# Mutating a nanobody against a Panacea domain protein

Target, an antitoxin SocA-like Panacea domain-containing protein from an unclassified Pseudoalteromonas: MGYPAKVIANAFLDKAEQAGTTLTPMKLQKLIYYAHGWYLAIKNQPLIDEYIEAWDYGPVVSSVYSEFRNFGAAPIYSRATLWDQQQQNYVVPKPKQTDCDLHSLIDAIWNSYSQYDALKLSEMTHLEGAPWHTVKKKYPDFRNVQIPNEVIFDYFSAMLPKEEVANS

Starting nanobody: QVQLVESGGGLVQAGGSLRLSCAASGFKYGIPYMAWYRQAPGKEREWVAAINIIFGFKKYADSVKGRFTISRDNAKNTVYLQMNSLKPEDTAVYYCYVFRGKDYWGQGTQVTVSA

In silico complex, binder last:
């Protein structure tokens, strides 16, 4: 049910363009991560269909890294593409126009996290008890370890208001 | 270094009001979630109200809806609980709560509502 990560990447690049600003690859990765984490907690479903991995500067989706690696620390000027079998061509994938929950999520994540630069966002993912830190503590000698969605869900769902228990 | 400091508790007559405050310090970045819990004598600690800054969600336990209002001063990392139309059943120790990777609890502030 989730999106390819490149769809979410393009949504944030569009959001940055609309706001008159740009995103670097590392900042884009973190925005995708936070979008996935909050969506997972709110909807109990993954936002993206791909694994998130624990890299040195925080959570990363490798397909998005590969797409934009040539920009390094510079602003991204392009959009991610995916092969479209029906069109027999590469397309710029976009979120469904009717997915109002996704569009609301992108707005909320932008409004809350776009104020931080890439390095600050990276530091936030390293906080004690955050999913990156949890995985790195468990597997200190391994590189690019997958961060399970369960770990991500547990962290973000703890930051949502809980419904009152019907019985006591 | 992390501290949650509660204030504003006290003794009040039924129908009265109190405003609780919880100042959070020692957190390096913004705190996206803060909540109030309470524990009455002989009962388990129960959730009262919470606020999530990312989405603007505020939630209240059914027992306090319409009477209590949670709010936050983002500049001070301070959470407030405005308690109106207080009932003797609201008598409890009220605890401030923050989650950021792990649970952080305040020491609690006593609220006593007399008939």
């Amino acid at each position: 049910m989730g999106y390819p990560a490149k769809v979410i990447a393009n949504a944030f690049l569009d959001k940055a363009e609309q706001a008159g600003t740009t995103l670097t690859p590392m900042k884009l990765q973190k925005l995708i991560y936070y979008a996935h984490g909050w969506y997972l907690a709110i909807k109990n479903q993954p936002l993206i269909d791909e694994y998130i991995e624990a890299w040195d500067y925080g959570p990363v989706v490798s397909s998005v890294y590969s797409e934009f690696r040539n920009f390094g620390a510079a602003p991204i000027y392009s959009r991610a593409t995916l092969w479209d079998q029906q069109q027999q061509n590469y397309v710029v994938p976009k979120p469904k126009q009717t997915d109002c929950d996704l569009h609301s999520l992108i707005d909320a994540i932008w409004n809350s996290y776009s104020q931080y630069d890439a390095l600050k966002l990276s530091e936030m993912t390293h906080l004690e008890g955050a999913p990156w830190h949890t995985v790195k503590k468990k597997y200190p000698d391994f590189r690019n370890v997958q961060i399970p969605n369960e770990v991500i869900f547990d962290y973000f769902s703890a930051m949502l208001p809980k419904e009152e228990v019907a019985n006591s | 270094q992390v501290q949650l400091v509660e204030s504003g508790g006290g003794l009040v007559q039924a129908g009265g009001s109190l405003r609780l405050s919880c100042a959070a310090s020692g957190f390096k970045y913004g705190i996206p979630y803060m909540a109030w819990y309470r524990q009455a004598p002989g009962k388990e600690r129960e959730w009262v109200a919470a606020i999530n800054i990312i989405f603007g969600f505020k939630k209240y336990a059914d027992s306090v809806k319409g009477r209590f209002t949670i709010s936050r001063d983002n500049a001070k990392n301070t959470v407030y609980l405005q308690m109106n139309s207080l009932k003797p059943e609201d008598t409890a120790v009220y605890y401030c709560y923050v989650f950021r990777g792990k649970d952080y609890w305040g020491q609690g502030t006593q609220v006593t509502v007399s008939a």

The site spans target helices bearing Trp38, Ile42, Tyr113, Glu123 and Met159, and nearby loops, including Leu160 to Glu164. The nanobody meets it mainly through its binding loops, CDR1, CDR2 and CDR3. Numbering runs sequentially along each chain, and all mutations are in the binder. Every structure and outcome here is a prediction, with no measured affinity behind it.

## Design 1: K28E

Problem: How does K28E, in CDR1, compare with the starting nanobody?

Solution: Predicted affinity rises, making this the current lead. Binder Lys28 only grazes target Glu123, whereas Glu28 forms a salt bridge with target Lys120. That attraction apparently outweighs having the negative Glu123 nearby.

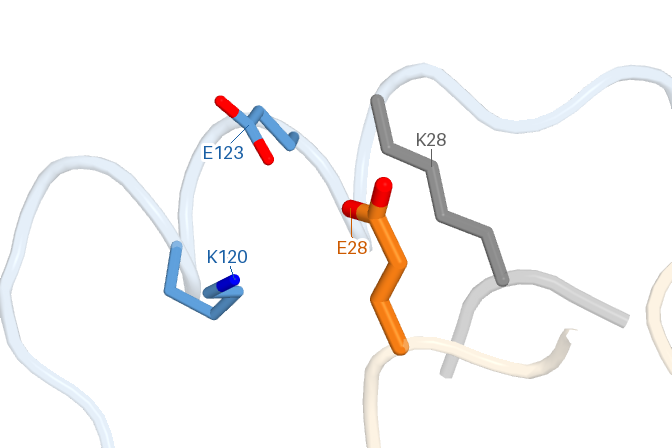
K28E near Lys120 and Glu123, with the old side chain gray, the new one orange and target residues blue. These views use one predicted model apiece and draw its polar contacts as dashes; some don't hold up in repeat predictions, and the text doesn't count them.

## Design 2: F55V

Problem: What does F55V, in CDR2, do to the current lead?

Solution: Predicted affinity falls sharply, so Phe55 stays. Its ring lies against target Trp38, Ile42, Leu105 and Ala108. Valine reaches only Trp38 and Ile42, probably leaving this hydrophobic patch underfilled.

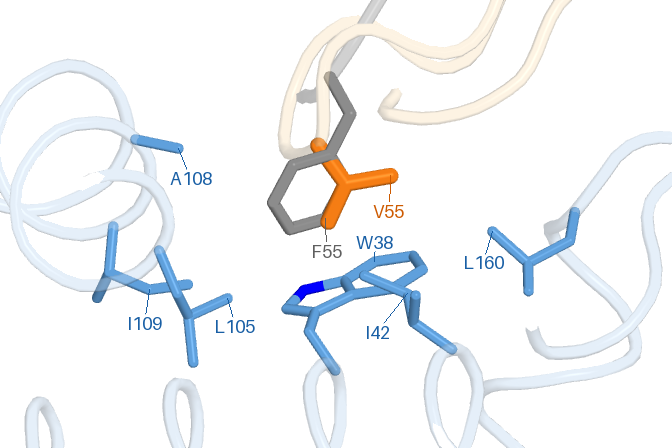
F55V with target Trp38, Ile42, Leu105 and Ala108.

## Design 3: N52S

Problem: How does N52S, in CDR2, fare?

Solution: A large fall in predicted affinity leaves the current lead in place. Binder Asn52 hydrogen-bonds to the backbone of target Met159. The serine variant cannot be placed reliably, so its contacts are unknown.

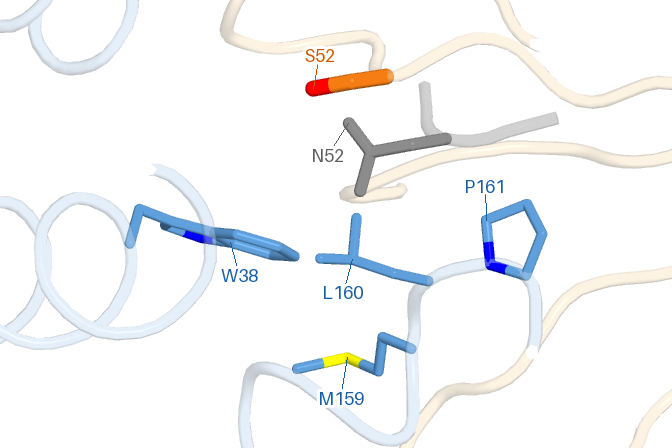
N52S beside target Met159, Leu160 and Pro161.

## Design 4: F55Y

Problem: What happens when F55Y adds a hydroxyl to this CDR2 ring?

Solution: Predicted affinity falls steeply, and phenylalanine is kept. No trustworthy binding arrangement emerges, but a polar hydroxyl plausibly suits the nonpolar surroundings of target Ile42, Leu105 and Ala108 poorly.

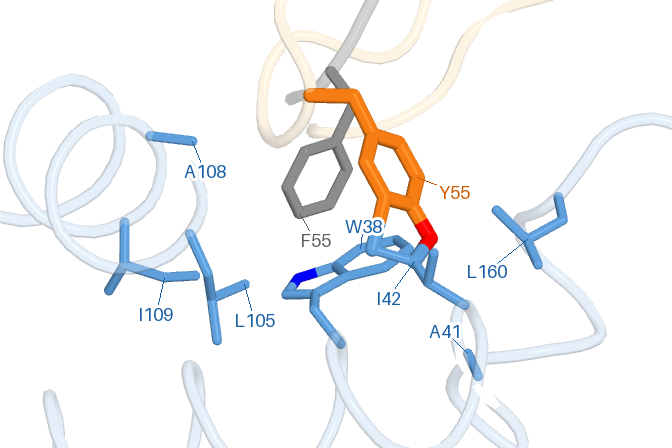
F55Y among target Trp38, Ile42, Leu105 and Ala108.

## Design 5: G101S

Problem: What follows from G101S, in CDR3?

Solution: Predicted affinity holds about level, and the mutation is not adopted. Where glycine only skims the target, serine hydrogen-bonds to the target's Glu128 backbone and touches its Tyr155. Binder Ile54 loses target Tyr113, perhaps offsetting the gain.

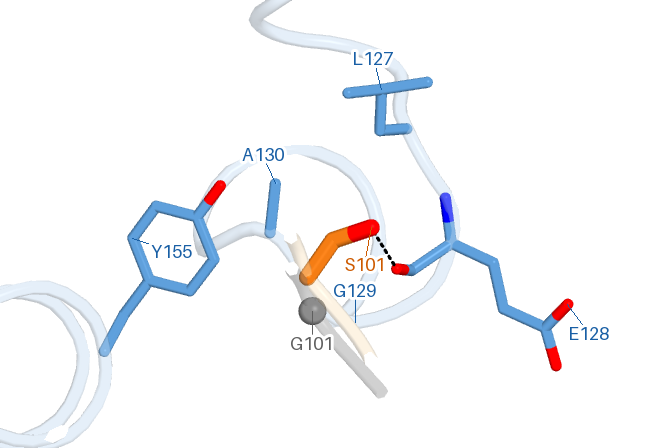
G101S near target Glu128 and Tyr155.

## Design 6: P32L and F57A

Problem: How do P32L in CDR1 and F57A in CDR2 fare together?

Solution: The pair is discarded after a large fall in predicted affinity. Binder Pro32 rests on target Trp38 and Met159, and Phe57 on target Ile42, Leu160 and Pro161. The nanobody now docks differently, with neither replacement consistently touching the target. The mutations' separate effects are unknown.

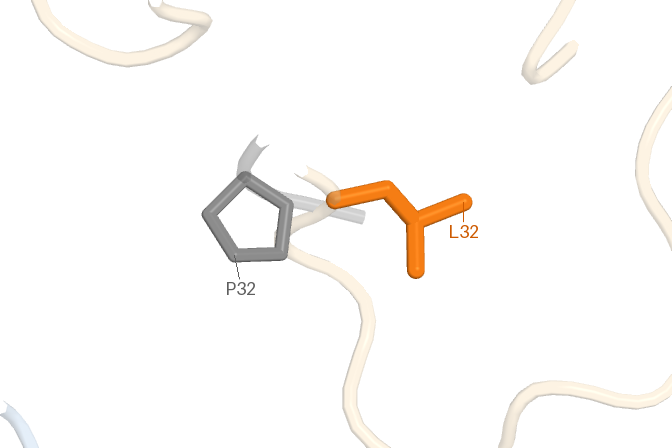
P32L, with the old binder laid onto the new pose and no target residue close enough to draw.

## Design 7: F57I and F99L

Problem: What comes of pairing F57I in CDR2 with F99L in CDR3?

Solution: Predicted affinity rises, and both enter the current lead. Ile57 keeps target Pro161 but gives up Ile42 and Leu160, while Leu99 keeps target Ala158 but loses Met159. Binder Phe55 gains target Leu160. Smaller side chains may let the loops settle better, though neither mutation can be credited alone.

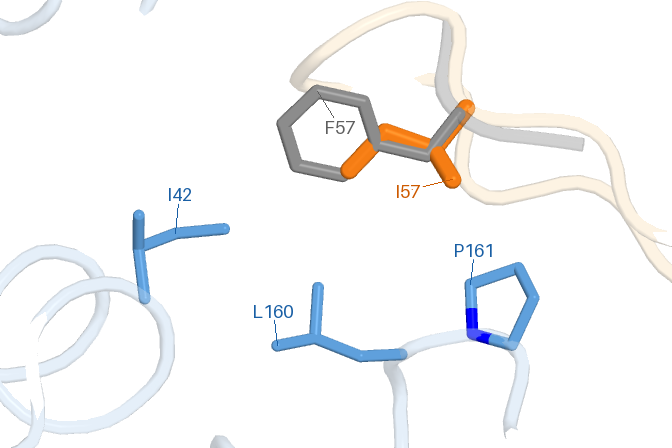
F57I with target Ile42, Leu160 and Pro161.

## Design 8: N52S

Problem: How does N52S fare now that the binder carries Ile57 and Leu99?

Solution: Predicted affinity falls heavily, so Asn52 remains. Serine keeps the hydrogen bond to target Met159 and the Pro161 contact, but loses Leu160. Nearby contacts shift, with binder Pro32 and Phe55 both leaving target Trp38. Asparagine may therefore help position the loops as well as supply a hydrogen bond.

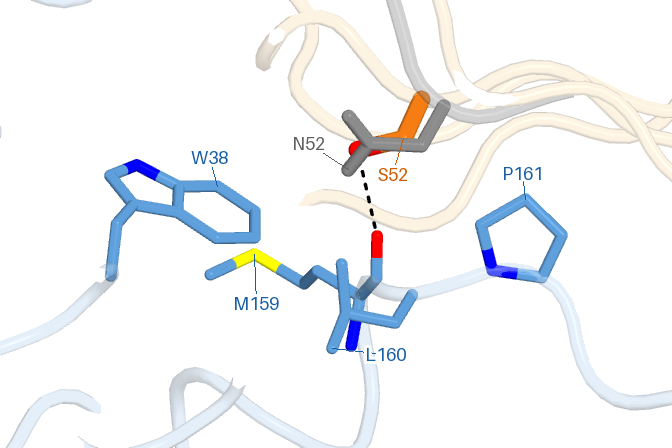
N52S with target Trp38, Met159, Leu160 and Pro161.

## Design 9: Y29W and I57V

Problem: What is the effect of Y29W in CDR1 with I57V in CDR2?

Solution: Predicted affinity falls, and neither is retained. Binder Tyr29 lies against target Lys120, Met124 and Leu127 and hydrogen-bonds to Glu123. Tryptophan extends to target Tyr116 but loses that bond. Val57, like isoleucine, touches target Pro161. The missing bond is a plausible cause, but the pair cannot be separated.

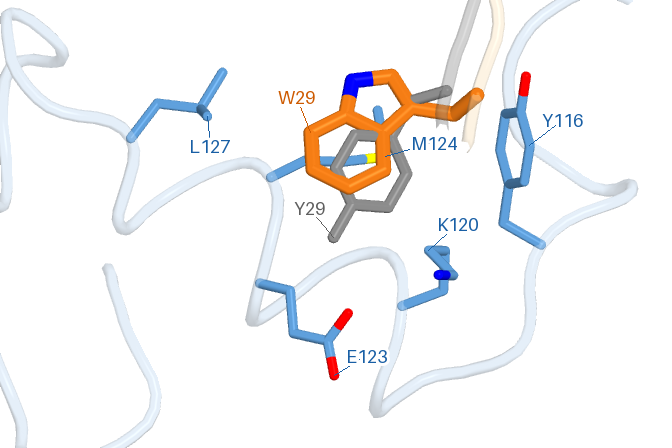
Y29W with target Tyr116, Lys120, Glu123, Met124 and Leu127.

## Design 10: G30L and I54V

Problem: How does the binder respond to G30L in CDR1 plus I54V in CDR2?

Solution: With a rise in predicted affinity, this becomes the current lead. Leu30 preserves glycine's backbone hydrogen bond to target Tyr116 and adds side-chain contact with Tyr113 and Tyr116. Val54 stays on target Trp38 and trades Tyr113 for Ser112. Covering the tyrosine rings may help, though the gain belongs to the pair.

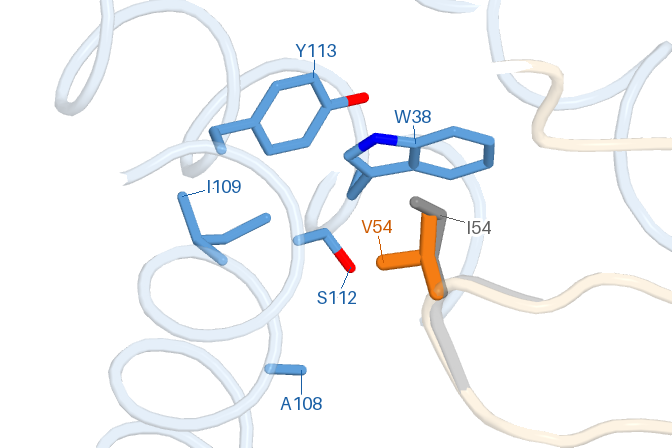
I54V with target Trp38, Ser112 and Tyr113.

## Design 11: Y29H and I57K

Problem: What do Y29H in CDR1 and I57K in CDR2 do together?

Solution: Predicted affinity falls a long way, and the current lead stands. In an altered pose, His29 lacks tyrosine's bond to target Glu123, instead bonding to Tyr113 and touching Tyr34 and Met124. Lys57 leaves target Pro161 and only brushes Asn167. Either mutation could be responsible.

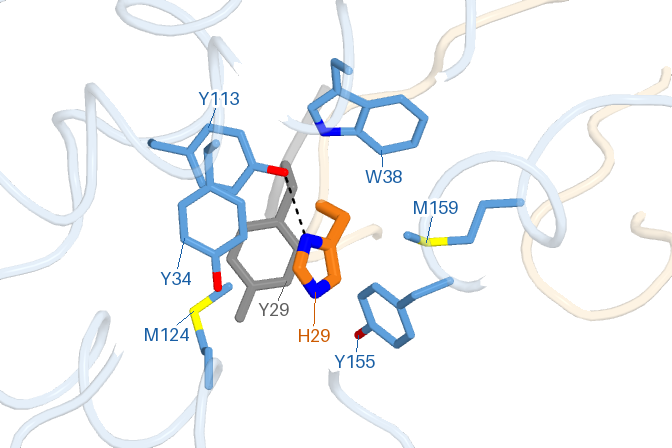
Y29H near target Tyr34, Tyr113 and Met124, with the old binder laid onto the new pose.

## Design 12: N52H and K59H

Problem: What results from N52H and K59H, both in CDR2?

Solution: Both are dropped, as predicted affinity falls drastically. In the current lead, Asn52 bonds to the target's Met159 backbone and Lys59 forms a salt bridge with target Glu163. Bulky, mostly neutral histidines might preserve neither interaction, but the variant's placement is too uncertain to tell.

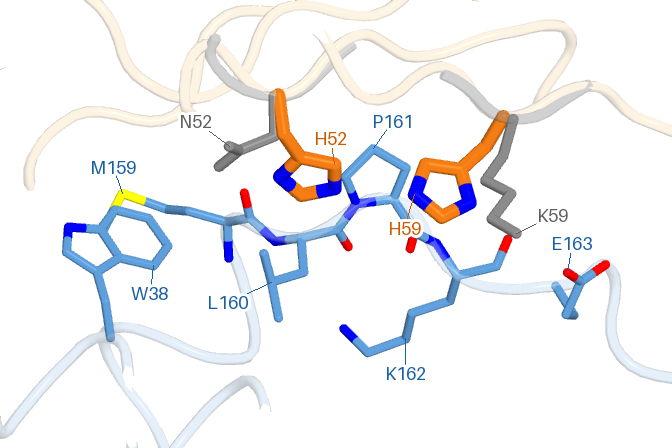
N52H and K59H near target Met159, Pro161 and Glu163, with the variant laid onto the earlier design's pose.

## Design 13: F55V

Problem: What does F55V do now that its neighbour is Val54?

Solution: Predicted affinity falls, so Phe55 is retained. Valine keeps target Trp38 and Ile42 but misses Leu105, Ala108 and Leu160, again suggesting it is too short. Binder Leu99 and Arg100 also lose target Met159 and Leu127, respectively.

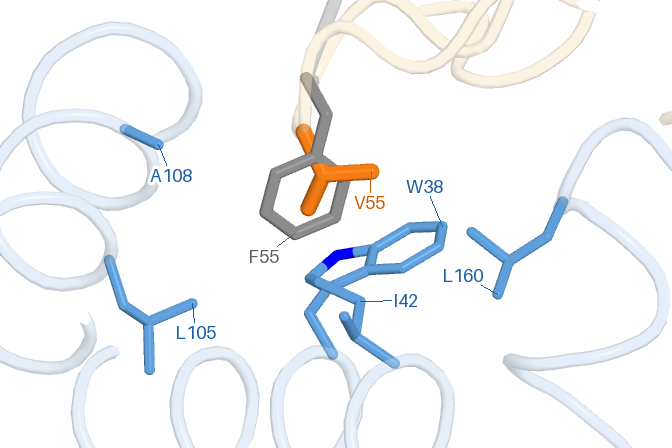
F55V with target Trp38, Ile42, Leu105, Ala108 and Leu160.

## Design 14: P32T

Problem: How does P32T, in CDR1, compare with the current lead?

Solution: Proline stays, because predicted affinity falls. Threonine keeps target Trp38 but loses Met159. Proline's compact, rigid ring probably both fits this spot and shapes the loop.

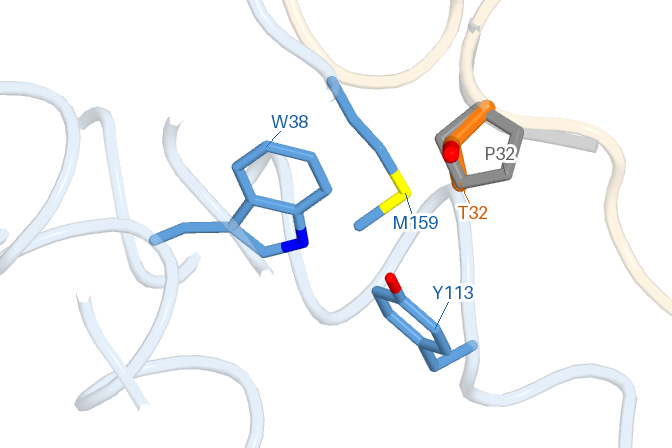
P32T beside target Trp38 and Met159.

## Design 15: I51L

Problem: What difference does I51L, in CDR2, make?

Solution: Predicted affinity is essentially unchanged, and Ile51 remains. Either side chain makes only glancing contact with target Pro161, so the interface probably depends little on the choice.

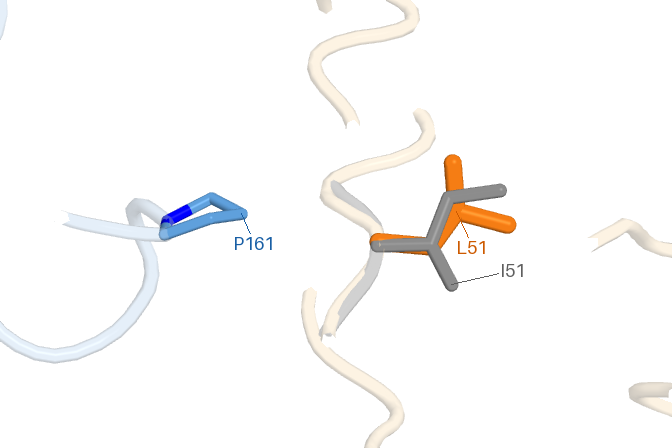
I51L near target Pro161.

## Design 16: P32W

Problem: What happens with P32W, in CDR1?

Solution: A steep fall in predicted affinity leaves the current lead unchanged. Tryptophan gives up proline's contacts with target Trp38 and Met159 for Ser112, Tyr113, Tyr116 and Met124, while binder Leu30 loses target Tyr113. The large ring seems to miss proline's niche and disturb its neighbour.

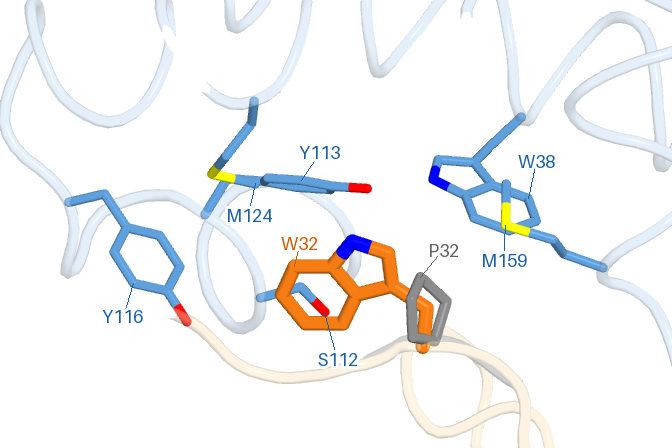
P32W with target Trp38, Tyr113, Tyr116 and Met159.

## Design 17: L99A

Problem: What does L99A, in CDR3, do?

Solution: Predicted affinity rises, and Ala99 joins the current lead. Leucine presses against target Ala158 and Met159, which alanine hardly reaches. However, binder Arg100 gains target Met159 and binder Lys102 gains target Glu128, suggesting that less bulk lets the rest of CDR3 approach.

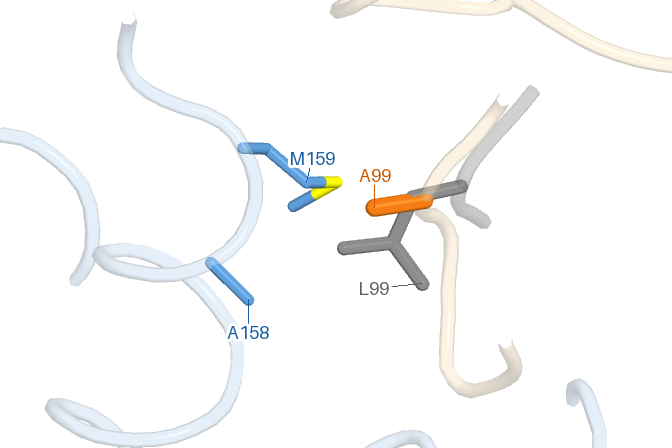
L99A beside target Ala158 and Met159.

## The final design

Design 17 is the best overall. It carries K28E, G30L, I54V, F57I and F99A, with a confidently modelled interface and predicted affinity far above the start.

Final sequence: QVQLVESGGGLVQAGGSLRLSCAASGFEYLIPYMAWYRQAPGKEREWVAAINIVFGIKKYADSVKGRFTISRDNAKNTVYLQMNSLKPEDTAVYYCYVARGKDYWGQGTQVTVSA

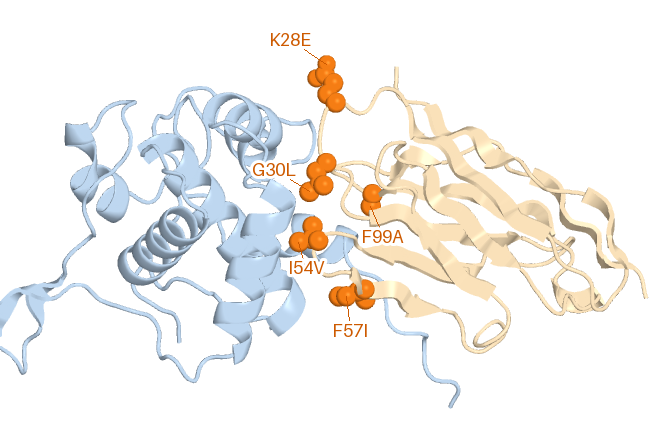
The final complex, with the target pale blue, the binder pale orange and side chains that differ from the start as orange spheres.

## What this target wants

The predictions favor a hydrophobic centre, with binder Phe55 filling the patch around target Trp38, Ile42 and Leu105, and Pro32 against target Trp38 and Met159. Binder Asn52 bonds to the target's Met159 backbone, while Tyr33 and Ile57 cover target Pro161.

In CDR1, they favor Tyr29 bonding to target Glu123 and Leu30 against target Tyr113 and Tyr116. Modest aliphatic side chains suit binder positions 54 and 57, although the evidence for positions 29, 30, 54 and 57 comes only from paired mutations. Alanine suits position 99.

Complementary charges line the edges: binder Lys59 pairs with target Glu163, and binder Lys102 with target Glu128. Binder Glu28 helps when introduced, though its bridge to target Lys120 is not among the final model's main contacts.

The predictions argue against shortening Phe55 or giving it a hydroxyl, replacing Asn52 or Pro32, and assuming that more contact at one position means tighter binding.